# Designing a minibinder against a Se/S carrier protein-like domain from Clostridiaceae

The most distinctive residue of this site is an arginine on a β-strand, and it does not stand alone. Other arginines lie close by, giving one side of the site a strong positive charge, while next to them runs a greasy, proline-rich stretch. A binder has to satisfy both. The target is a putative Se/S carrier protein-like domain-containing protein from Clostridiaceae, and the binder is a 67-residue minibinder.

Target sequence: MSSTTFSIVAFTSTHDAIRSETEIKREGIACRLIPTPPEVSAGCGLALRIAPEDEEAVRQILARCEVAGAYYSLTRDGSERRVERRDC

Starting binder sequence: PSAEEVYDAFENPDVSEKELAKILLKYLKENRNSKEASELAKFFYILFKRYPKELLSDEILEFIKSQ

A model of the two together, with the target as the first chain:
């Protein structure tokens, strides 16, 4: 199997990205700060990588913290790389 | 490594934080003049300044200090 997918949350400020990482980890969810993928046209240069199955929980956590983020999926399929917005 | 390879490494869950720091540092040493290098250097500083110093190699610590 050569295809993998994960979720990315992009932020407008460094403060929000770092705060989000802290709050998500407090809830026991694994996440990693990454450089914002170049396909993502907005943001502060930091984003969070999270497992796709954790995205809904992350959305609820960030809503409670009043942190806005833009959600994307990133799929790797061999040498192909696709980034798609996920606001629905 | 290319800038694309650096982004790919951060997106790969199997790559450890220590390996990510090495990959990014090598890129930054080899690519001092690109726009991507400037943005990635800021990311490197923000991310790895937060690590306990005993988890970072002397080379990484020296690079952080020089930025």
């Amino acid at each position: 199997m050569s295809s993998t997918t994960f979720s990315i949350v992009a932020f407008t400020s460094t403060h929000d990205a770092i705060r989000s990482e802290t709050e998500i980890k407090r809830e026991g969810i694994a996440c990693r700060l990454i450089p914002t993928p170049p396909e993502v046209s907005a943001g502060c240069g930091l984003a969070l990588r999270i497992a796709p199955e954790d995205e809904e929980a992350v959305r609820q956590i960030l809503a409670r913290c009043e942190v806005a983020g833009a959600y994307y999926s990133l799929t790797r399929d061999g040498s192909e790389r696709r980034v798609e917005r996920r606001d629905c | 490594p290319s800038a694309e390879e650096v982004y790919d490494a951060f997106e790969n869950p199997d790559v450890s934080e220590k390996e990510l720091a090495k990959i990014l540092l090598k890129y930054l040493k080899e690519n001092r003049n690109s726009k991507e290098a400037s943005e990635l250097a800021k990311f490197f500083y923000i991310l790895f300044k937060r690590y306990p110093k005993e988890l970072l190699s002397d080379e990484i610590l020296e690079f952080i200090k020089s930025q």

That arginine is target Arg76, with Arg32, Arg49 and Arg81 as its neighbours. The greasy stretch runs from Leu33 to Pro38, with Leu46 beside it, and a target helix adds Ile18 and Glu21. In the starting binder, helix 1 set Asp8 and Glu11 against Arg76 and Arg81, and Tyr7 and Phe10 against the prolines and Ile34. Helix 3 supplied Leu40, Phe43 and Ile46 for the hydrophobic part, and Arg50 for Glu21.

Every structure here, and every gain, loss or neutral result, is a computational estimate and not a measurement. Each variant was compared with the best design up to that point, called the parent sequence.

## 1. Phe43→Gln and Arg50→Lys

This variant changed two helix 3 residues, Phe43→Gln and Arg50→Lys, and it ranked worse than the starting design. Phe43 had lain against target Leu33, Ile34, Pro35 and Leu46; Gln43 reached only Pro35 and Gly45. Arg50 had formed a salt bridge with Glu21, whereas Lys50 made only marginal contact there. A polar glutamine probably suits this greasy pocket poorly, although the two substitutions were not separated. The parent sequence stayed as it was.

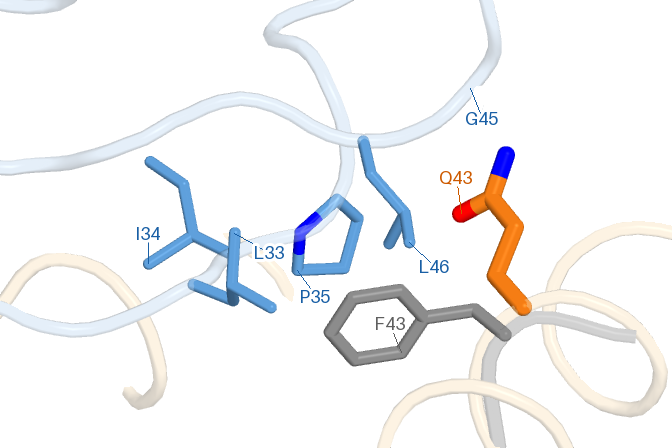
Close-up of Phe43→Gln near target Leu33, Ile34, Pro35, Gly45 and Leu46, with the old side chain in gray, the new one in orange and target residues in blue. In every panel, a dashed line is a polar contact in that particular model; the text follows the consensus of the predictions, so the two can differ.

## 2. Tyr7→Thr

The single substitution Tyr7→Thr, on helix 1, was predicted to bind worse. Tyr7 had covered target Pro35 and Pro38 with its ring. The variant could not be modelled in a reliable bound position, so its contacts cannot be read. A likely reason is size: threonine is too small to cover two prolines as an aromatic ring does. Tyr7 was kept.

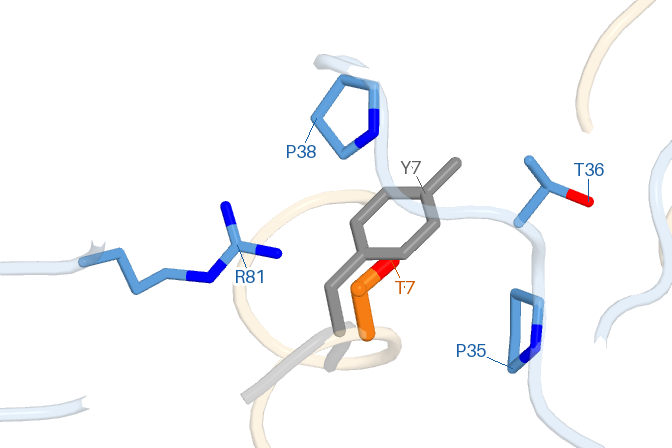
Close-up of Tyr7→Thr near target Pro35, Thr36, Pro38 and Arg81.

## 3. Asp8→Asn and Leu20→Ala

Here Asp8→Asn on helix 1 was combined with Leu20→Ala on helix 2, and the pair ranked better. Asp8 had made salt bridges with target Arg76 and Arg81; Asn8 kept a hydrogen bond to Arg76 alone. Leu20 had sat at the fringe of Arg32, and Ala20 made no lasting contact. Elsewhere, the backbone of Phe10 gained a hydrogen bond to Arg49. The direct contacts shrank at both changed positions, so they do not explain the gain, nor can it be assigned to either substitution. Both entered the parent sequence.

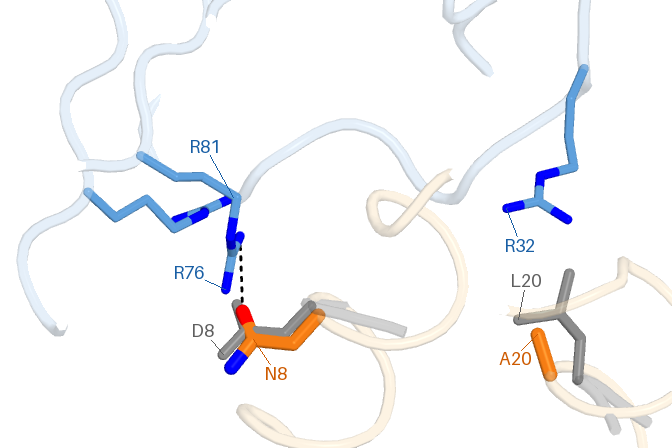
Close-up of Asp8→Asn and Leu20→Ala near target Arg32, Arg76 and Arg81.

## 4. Glu11→Lys and Val15→Lys

Glu11→Lys on helix 1 and Val15→Lys in the following loop were tried together, and predicted affinity fell sharply. Glu11 had formed salt bridges with target Arg76 and Arg81 and rested on Leu74, while the backbone of Val15 had hydrogen-bonded to Arg32. No trustworthy bound arrangement emerged for the variant. Placing positive lysines beside a cluster of arginines probably causes repulsion. Neither substitution was kept.

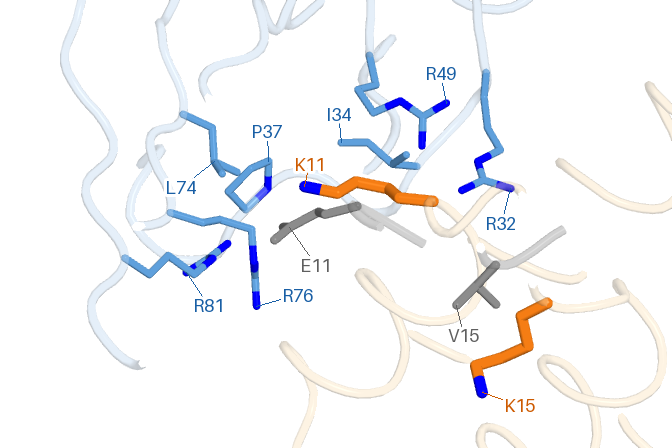
Close-up of Glu11→Lys and Val15→Lys, with the variant laid onto the earlier design's pose, near target Arg32, Ile34, Pro37, Arg49, Leu74, Arg76 and Arg81.

## 5. Arg50→Ile

Arg50→Ile, alone on helix 3, was predicted to be neutral. The salt bridge to target Glu21 disappeared, and Ile50 lay against Ile18 instead. One plausible reading is that the new hydrophobic contact roughly paid for the lost charge pairing. With no gain to show, the substitution was not carried forward, and Arg50 remained.

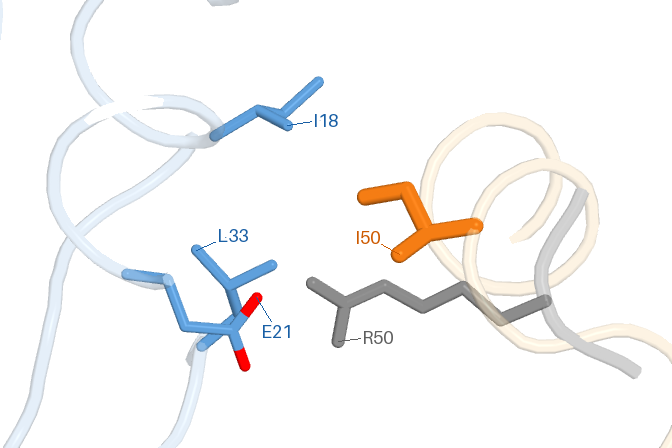
Close-up of Arg50→Ile near target Ile18, Glu21 and Leu33.

## 6. Tyr51→His

The lone substitution Tyr51→His, in the loop after helix 3, was predicted to be beneficial. Tyr51 had made no lasting contact with the target; His51 formed a hydrogen bond to Glu21. Two further contacts appeared, a backbone hydrogen bond from Glu11 to Arg49 and packing of Leu47 against Leu33. A polar ring that can hydrogen-bond probably suits the acidic Glu21. His51 joined the parent sequence.

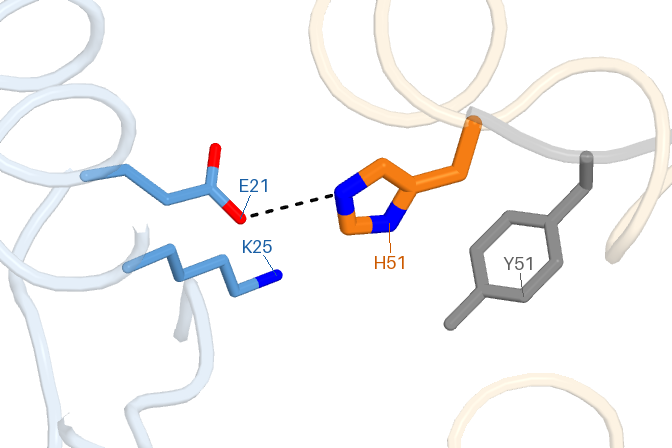
Close-up of Tyr51→His, with the old binder laid onto the new pose, near target Glu21 and Lys25.

## 7. Glu4→Met and Arg50→Met

This variant paired Glu4→Met on helix 1 with Arg50→Met on helix 3, and it was expected to be a stronger binder. Glu4 had no lasting target contact, but Met4 rested against Arg81. Arg50 had touched Ile18 while bonding to Glu21 and Thr22; Met50 gave up both polar links, kept Ile18 and added Leu33. Asn8 also gained a hydrogen bond to Arg81. The flexible, greasy methionine probably fits the Ile18 and Leu33 surface, but the two substitutions share the credit. Both were carried forward.

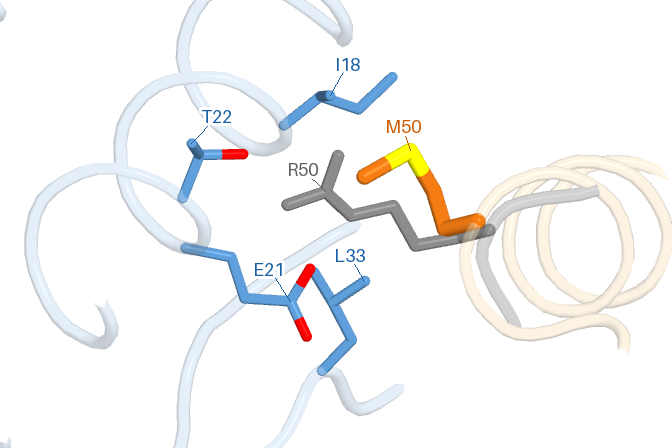
Close-up of Arg50→Met near target Ile18, Glu21, Thr22 and Leu33.

## 8. Asn12→Asp

Asn12→Asp, in the loop after helix 1, left the ranking about the same. Asn12 had only grazed target Arg32 and Arg49, whereas Asp12 lay against Arg76 and formed a salt bridge with it. Opposite charges make that contact sensible, yet it brought no predicted benefit by itself, and the contacts do not show why. The parent sequence kept Asn12.

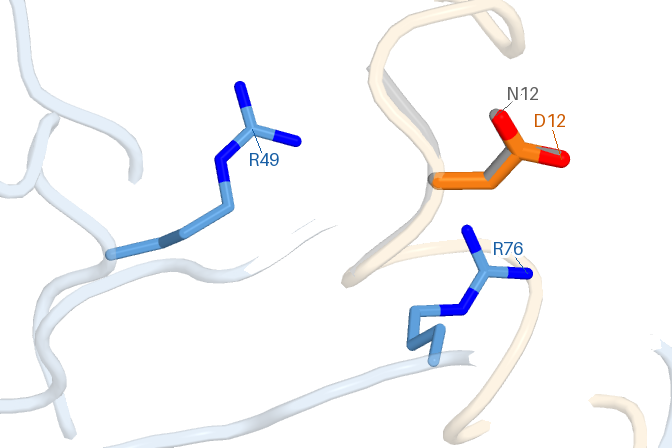
Close-up of Asn12→Asp near target Arg49 and Arg76.

## 9. Glu11→Tyr and Glu17→Trp

Two aromatic residues came in together, Glu11→Tyr on helix 1 and Glu17→Trp on helix 2, and the variant ranked far worse. Tyr11 touched Phe6, Ile34, Pro37, Leu74 and Arg81 and hydrogen-bonded to the backbone of Pro35, but the salt bridge from Glu11 to Arg81 was gone. Trp17 gained contact with Arg32 and Leu33. Meanwhile Met4 lost Arg81, Pro13 lost Phe6 and Met50 lost Leu33. Perhaps the bulky rings disturbed their surroundings, so that new contacts came at the expense of old ones. Both glutamates stayed.

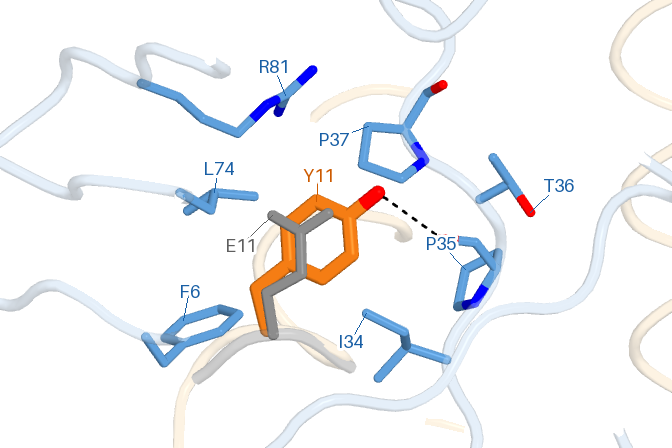
Close-up of Glu11→Tyr near target Phe6, Ile34, Pro35, Thr36, Pro37, Leu74 and Arg81.

## 10. Ala9→Leu and Met50→Asp

With Ala9→Leu on helix 1 and Met50→Asp on helix 3, the variant was expected to be a much weaker binder. Ala9 had only skimmed target Arg32, while Met50 had rested on Ile18 and Leu33. The bound position could not be modelled reliably. A charged aspartate is probably a poor match for those two hydrophobic residues, though Leu9 may also have contributed. The parent sequence was unchanged.

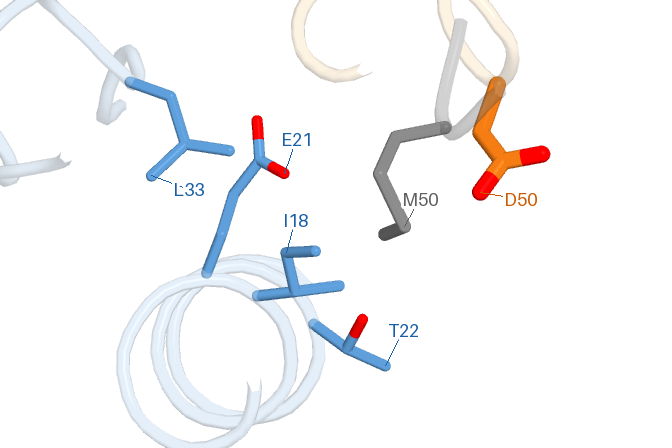
Close-up of Met50→Asp near target Ile18, Glu21, Thr22 and Leu33.

## 11. Asn12→Asp, Glu17→Asn, Lys42→His and Ile46→Val

Four substitutions were combined: Asn12→Asp in the loop, Glu17→Asn on helix 2, and Lys42→His and Ile46→Val on helix 3. Predicted affinity rose. Asp12 again paired with target Arg76, and its backbone now hydrogen-bonded to Arg32. Asn17 and His42 gained hydrogen bonds to Arg32 and Thr14. The smaller Val46 kept Ile18 and Leu46 but lost Thr14, and Met50 lost Leu33. The added polar contacts may have outweighed these losses, but only Asp12 had been tested alone, with a neutral result. All four were carried forward.

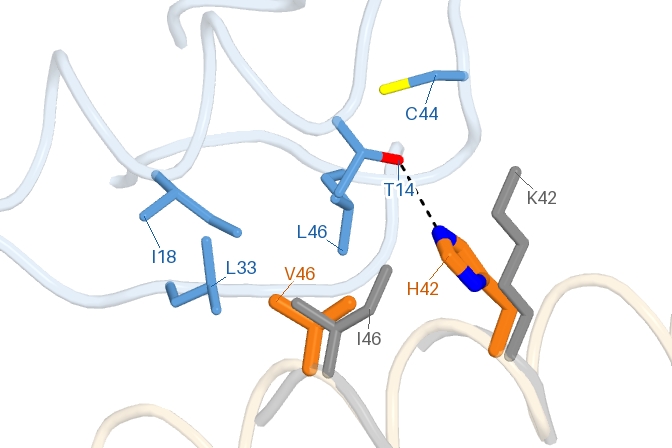
Close-up of Ile46→Val and Lys42→His near target Thr14, Ile18, Leu33, Cys44 and Leu46.

## 12. Tyr7→Phe and Phe43→Ser

Tyr7→Phe on helix 1 and Phe43→Ser on helix 3 together were predicted to be strongly deleterious. Phe7 held on to target Pro35 and Pro38 and added Thr36 and Pro37. Ser43 kept Pro35 and hydrogen-bonded to the backbone of Gly45, but lost Leu33, Ile34 and Leu46. Serine is probably too small and polar to fill this pocket, though the effect of Phe7 remains unseparated. Both original residues stayed.

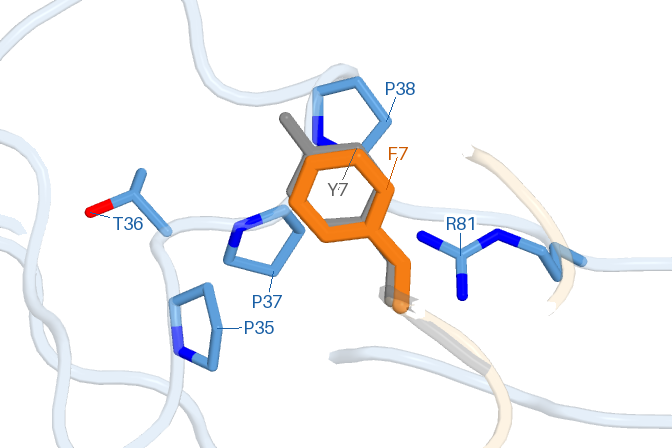
Close-up of Tyr7→Phe near target Pro35, Thr36, Pro37, Pro38 and Arg81.

## 13. Pro13→Leu and Leu40→Gln

Pro13→Leu in the loop and Leu40→Gln on helix 3 made a variant that ranked far worse. Pro13 had rested on target Phe6, but Leu13 lay against Arg49. Leu40 had covered Pro35, which Gln40 scarcely reached. Asp12 also lost its contact with Arg76, and His42 its hydrogen bond to Thr14. Replacing greasy leucine with polar glutamine probably weakened the grip on Pro35, but Leu13 could matter as much. Neither was kept.

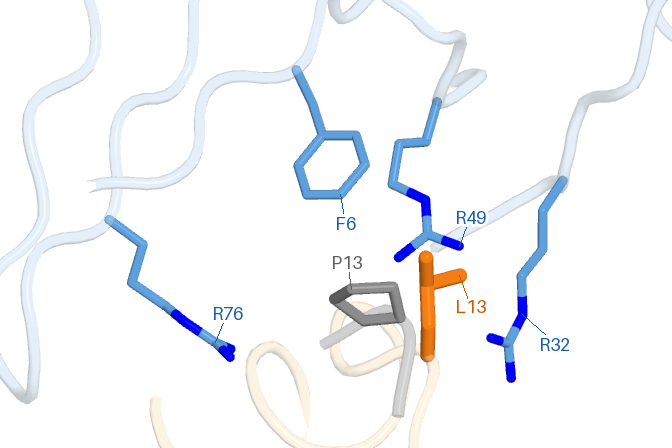
Close-up of Pro13→Leu near target Phe6, Arg32, Arg49 and Arg76.

## 14. Phe10→Leu, Glu11→Gln, Leu40→Ile and Phe43→Tyr

This variant changed Phe10→Leu and Glu11→Gln on helix 1, and Leu40→Ile and Phe43→Tyr on helix 3. Its predicted affinity fell sharply. Leu10 kept target Pro35 but lost Ile34 and the backbone hydrogen bond to Arg32. Gln11 replaced a salt bridge to Arg81 with a hydrogen bond, and Ile40 lost Pro35. Tyr43 kept every contact of Phe43 and added a hydrogen bond to the backbone of Leu33. Asp12 lost Arg76. Weaker charge pairing and thinner hydrophobic cover may both have contributed, but no single substitution can be blamed. The parent sequence stood.

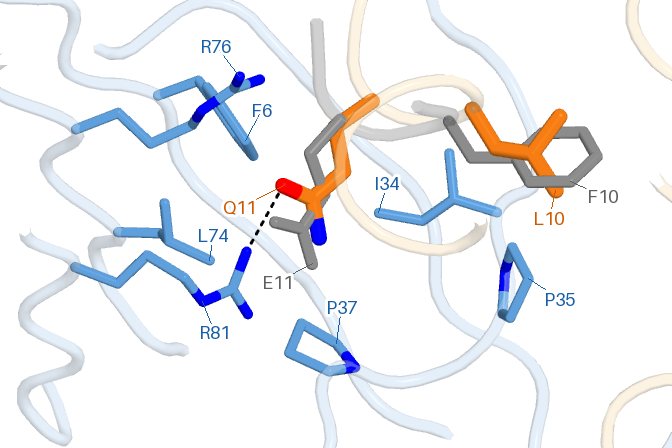
Close-up of Glu11→Gln and Phe10→Leu near target Phe6, Ile34, Pro35, Pro37, Leu74, Arg76 and Arg81.

## 15. Asn8→Asp, Glu11→Asp, Val46→Tyr and His51→Arg

Asn8→Asp and Glu11→Asp on helix 1 were joined by Val46→Tyr on helix 3 and His51→Arg in the loop beyond it, and the variant was predicted to bind far worse. Asp8 regained salt bridges with target Arg76 and Arg81. Asp11 kept Leu74 and Arg81 but lost its backbone hydrogen bond to Arg49. Tyr46 added Thr14. Arg51 paired with Glu21 but came close to Lys25, where like charges probably repel. Most contacts at the changed positions were kept or improved, so they do not account for so large a drop. None of the four was kept.

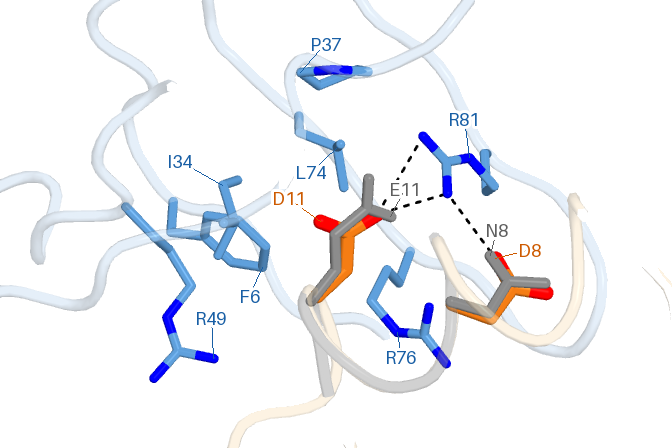
Close-up of Glu11→Asp and Asn8→Asp near target Phe6, Ile34, Pro37, Arg49, Leu74, Arg76 and Arg81.

## 16. Tyr7→Phe, Glu11→Arg, Asp12→Gln and Val46→Thr

Tyr7→Phe, Glu11→Arg, Asp12→Gln and Val46→Thr were tested together, spanning helix 1, its following loop and helix 3. The variant ranked far worse, and its bound position was too uncertain to yield contacts. In the parent sequence, Glu11 and Asp12 had formed salt bridges with target Arg81 and Arg76. Arg11 probably repels that cluster, while Gln12 lacks the charge to pair with it, but the separate contributions are unknown. The parent sequence was retained.

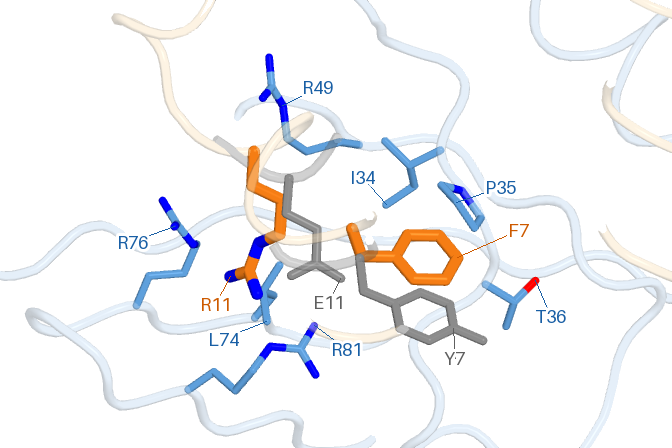
Close-up of Glu11→Arg and Tyr7→Phe, with the variant laid onto the earlier design's pose, near target Ile34, Pro35, Thr36, Arg49, Leu74, Arg76 and Arg81.

## 17. Lys18→Leu and Ser57→Asp

Lys18→Leu on helix 2 and Ser57→Asp in a distant loop gave a variant that ranked better. Neither position held a lasting contact with the target before or after the change, so the interface offers no explanation, and the two effects cannot be separated. Both substitutions were carried forward.

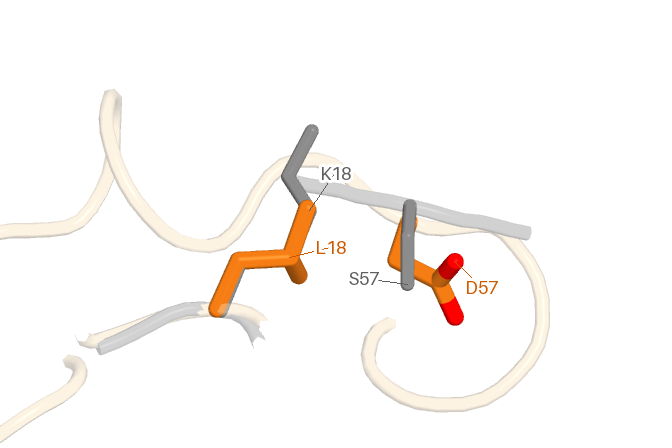
Close-up of Lys18→Leu and Ser57→Asp, where no target residue is close enough to be drawn.

## The final design

The last variant was also the best overall, and it ranked far better than the starting design.

Final binder sequence: PSAMEVYNAFEDPDVSNLEAAKILLKYLKENRNSKEASELAHFFYVLFKMHPKELLDDEILEFIKSQ

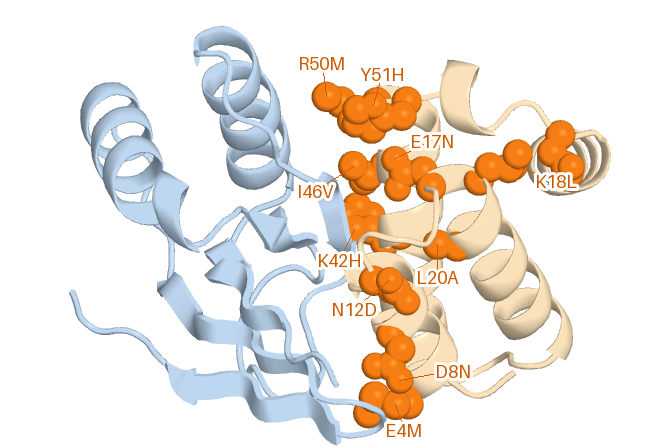
The whole final complex, with the target in pale blue, the binder in pale orange and the side chains that differ from the start as orange spheres.

## What this target wants from a binder

The predictions favor a binder that meets the arginines with acidic or neutral polar groups and the proline-rich stretch with greasy, mostly aromatic ones. Position 11 is the clearest anchor for the charged side. Glutamate rests on Leu74 and pairs with Arg81, and lysine, arginine, tyrosine, glutamine and aspartate all appeared in variants that ranked far worse, though never alone. Next to it, asparagine at 8 and aspartate at 12 belong to the best design, but aspartate at 12 was neutral by itself.

For the hydrophobic side, the predictions favor tyrosine at 7, phenylalanine at 10 and 43, and leucine at 40. Only Tyr7→Thr was tested singly. At 43, glutamine, serine and even tyrosine came in losing combinations, so phenylalanine is the safest choice, not a proven requirement.

Near the target helix, position 50 tolerates a nonpolar side chain: isoleucine was neutral alone, and methionine came with a gain. Valine at 46 fits beside Ile18 and Leu46. Histidine at 51, facing Glu21, has the firmest support of all, because it improved the prediction alone.

What to avoid, on this evidence, is positive charge facing the arginines and polar replacements in the greasy pocket. More contacts do not guarantee a better ranking, as the tyrosine and tryptophan pair showed, and some gains, such as the last, arose where the binder does not touch the target at all.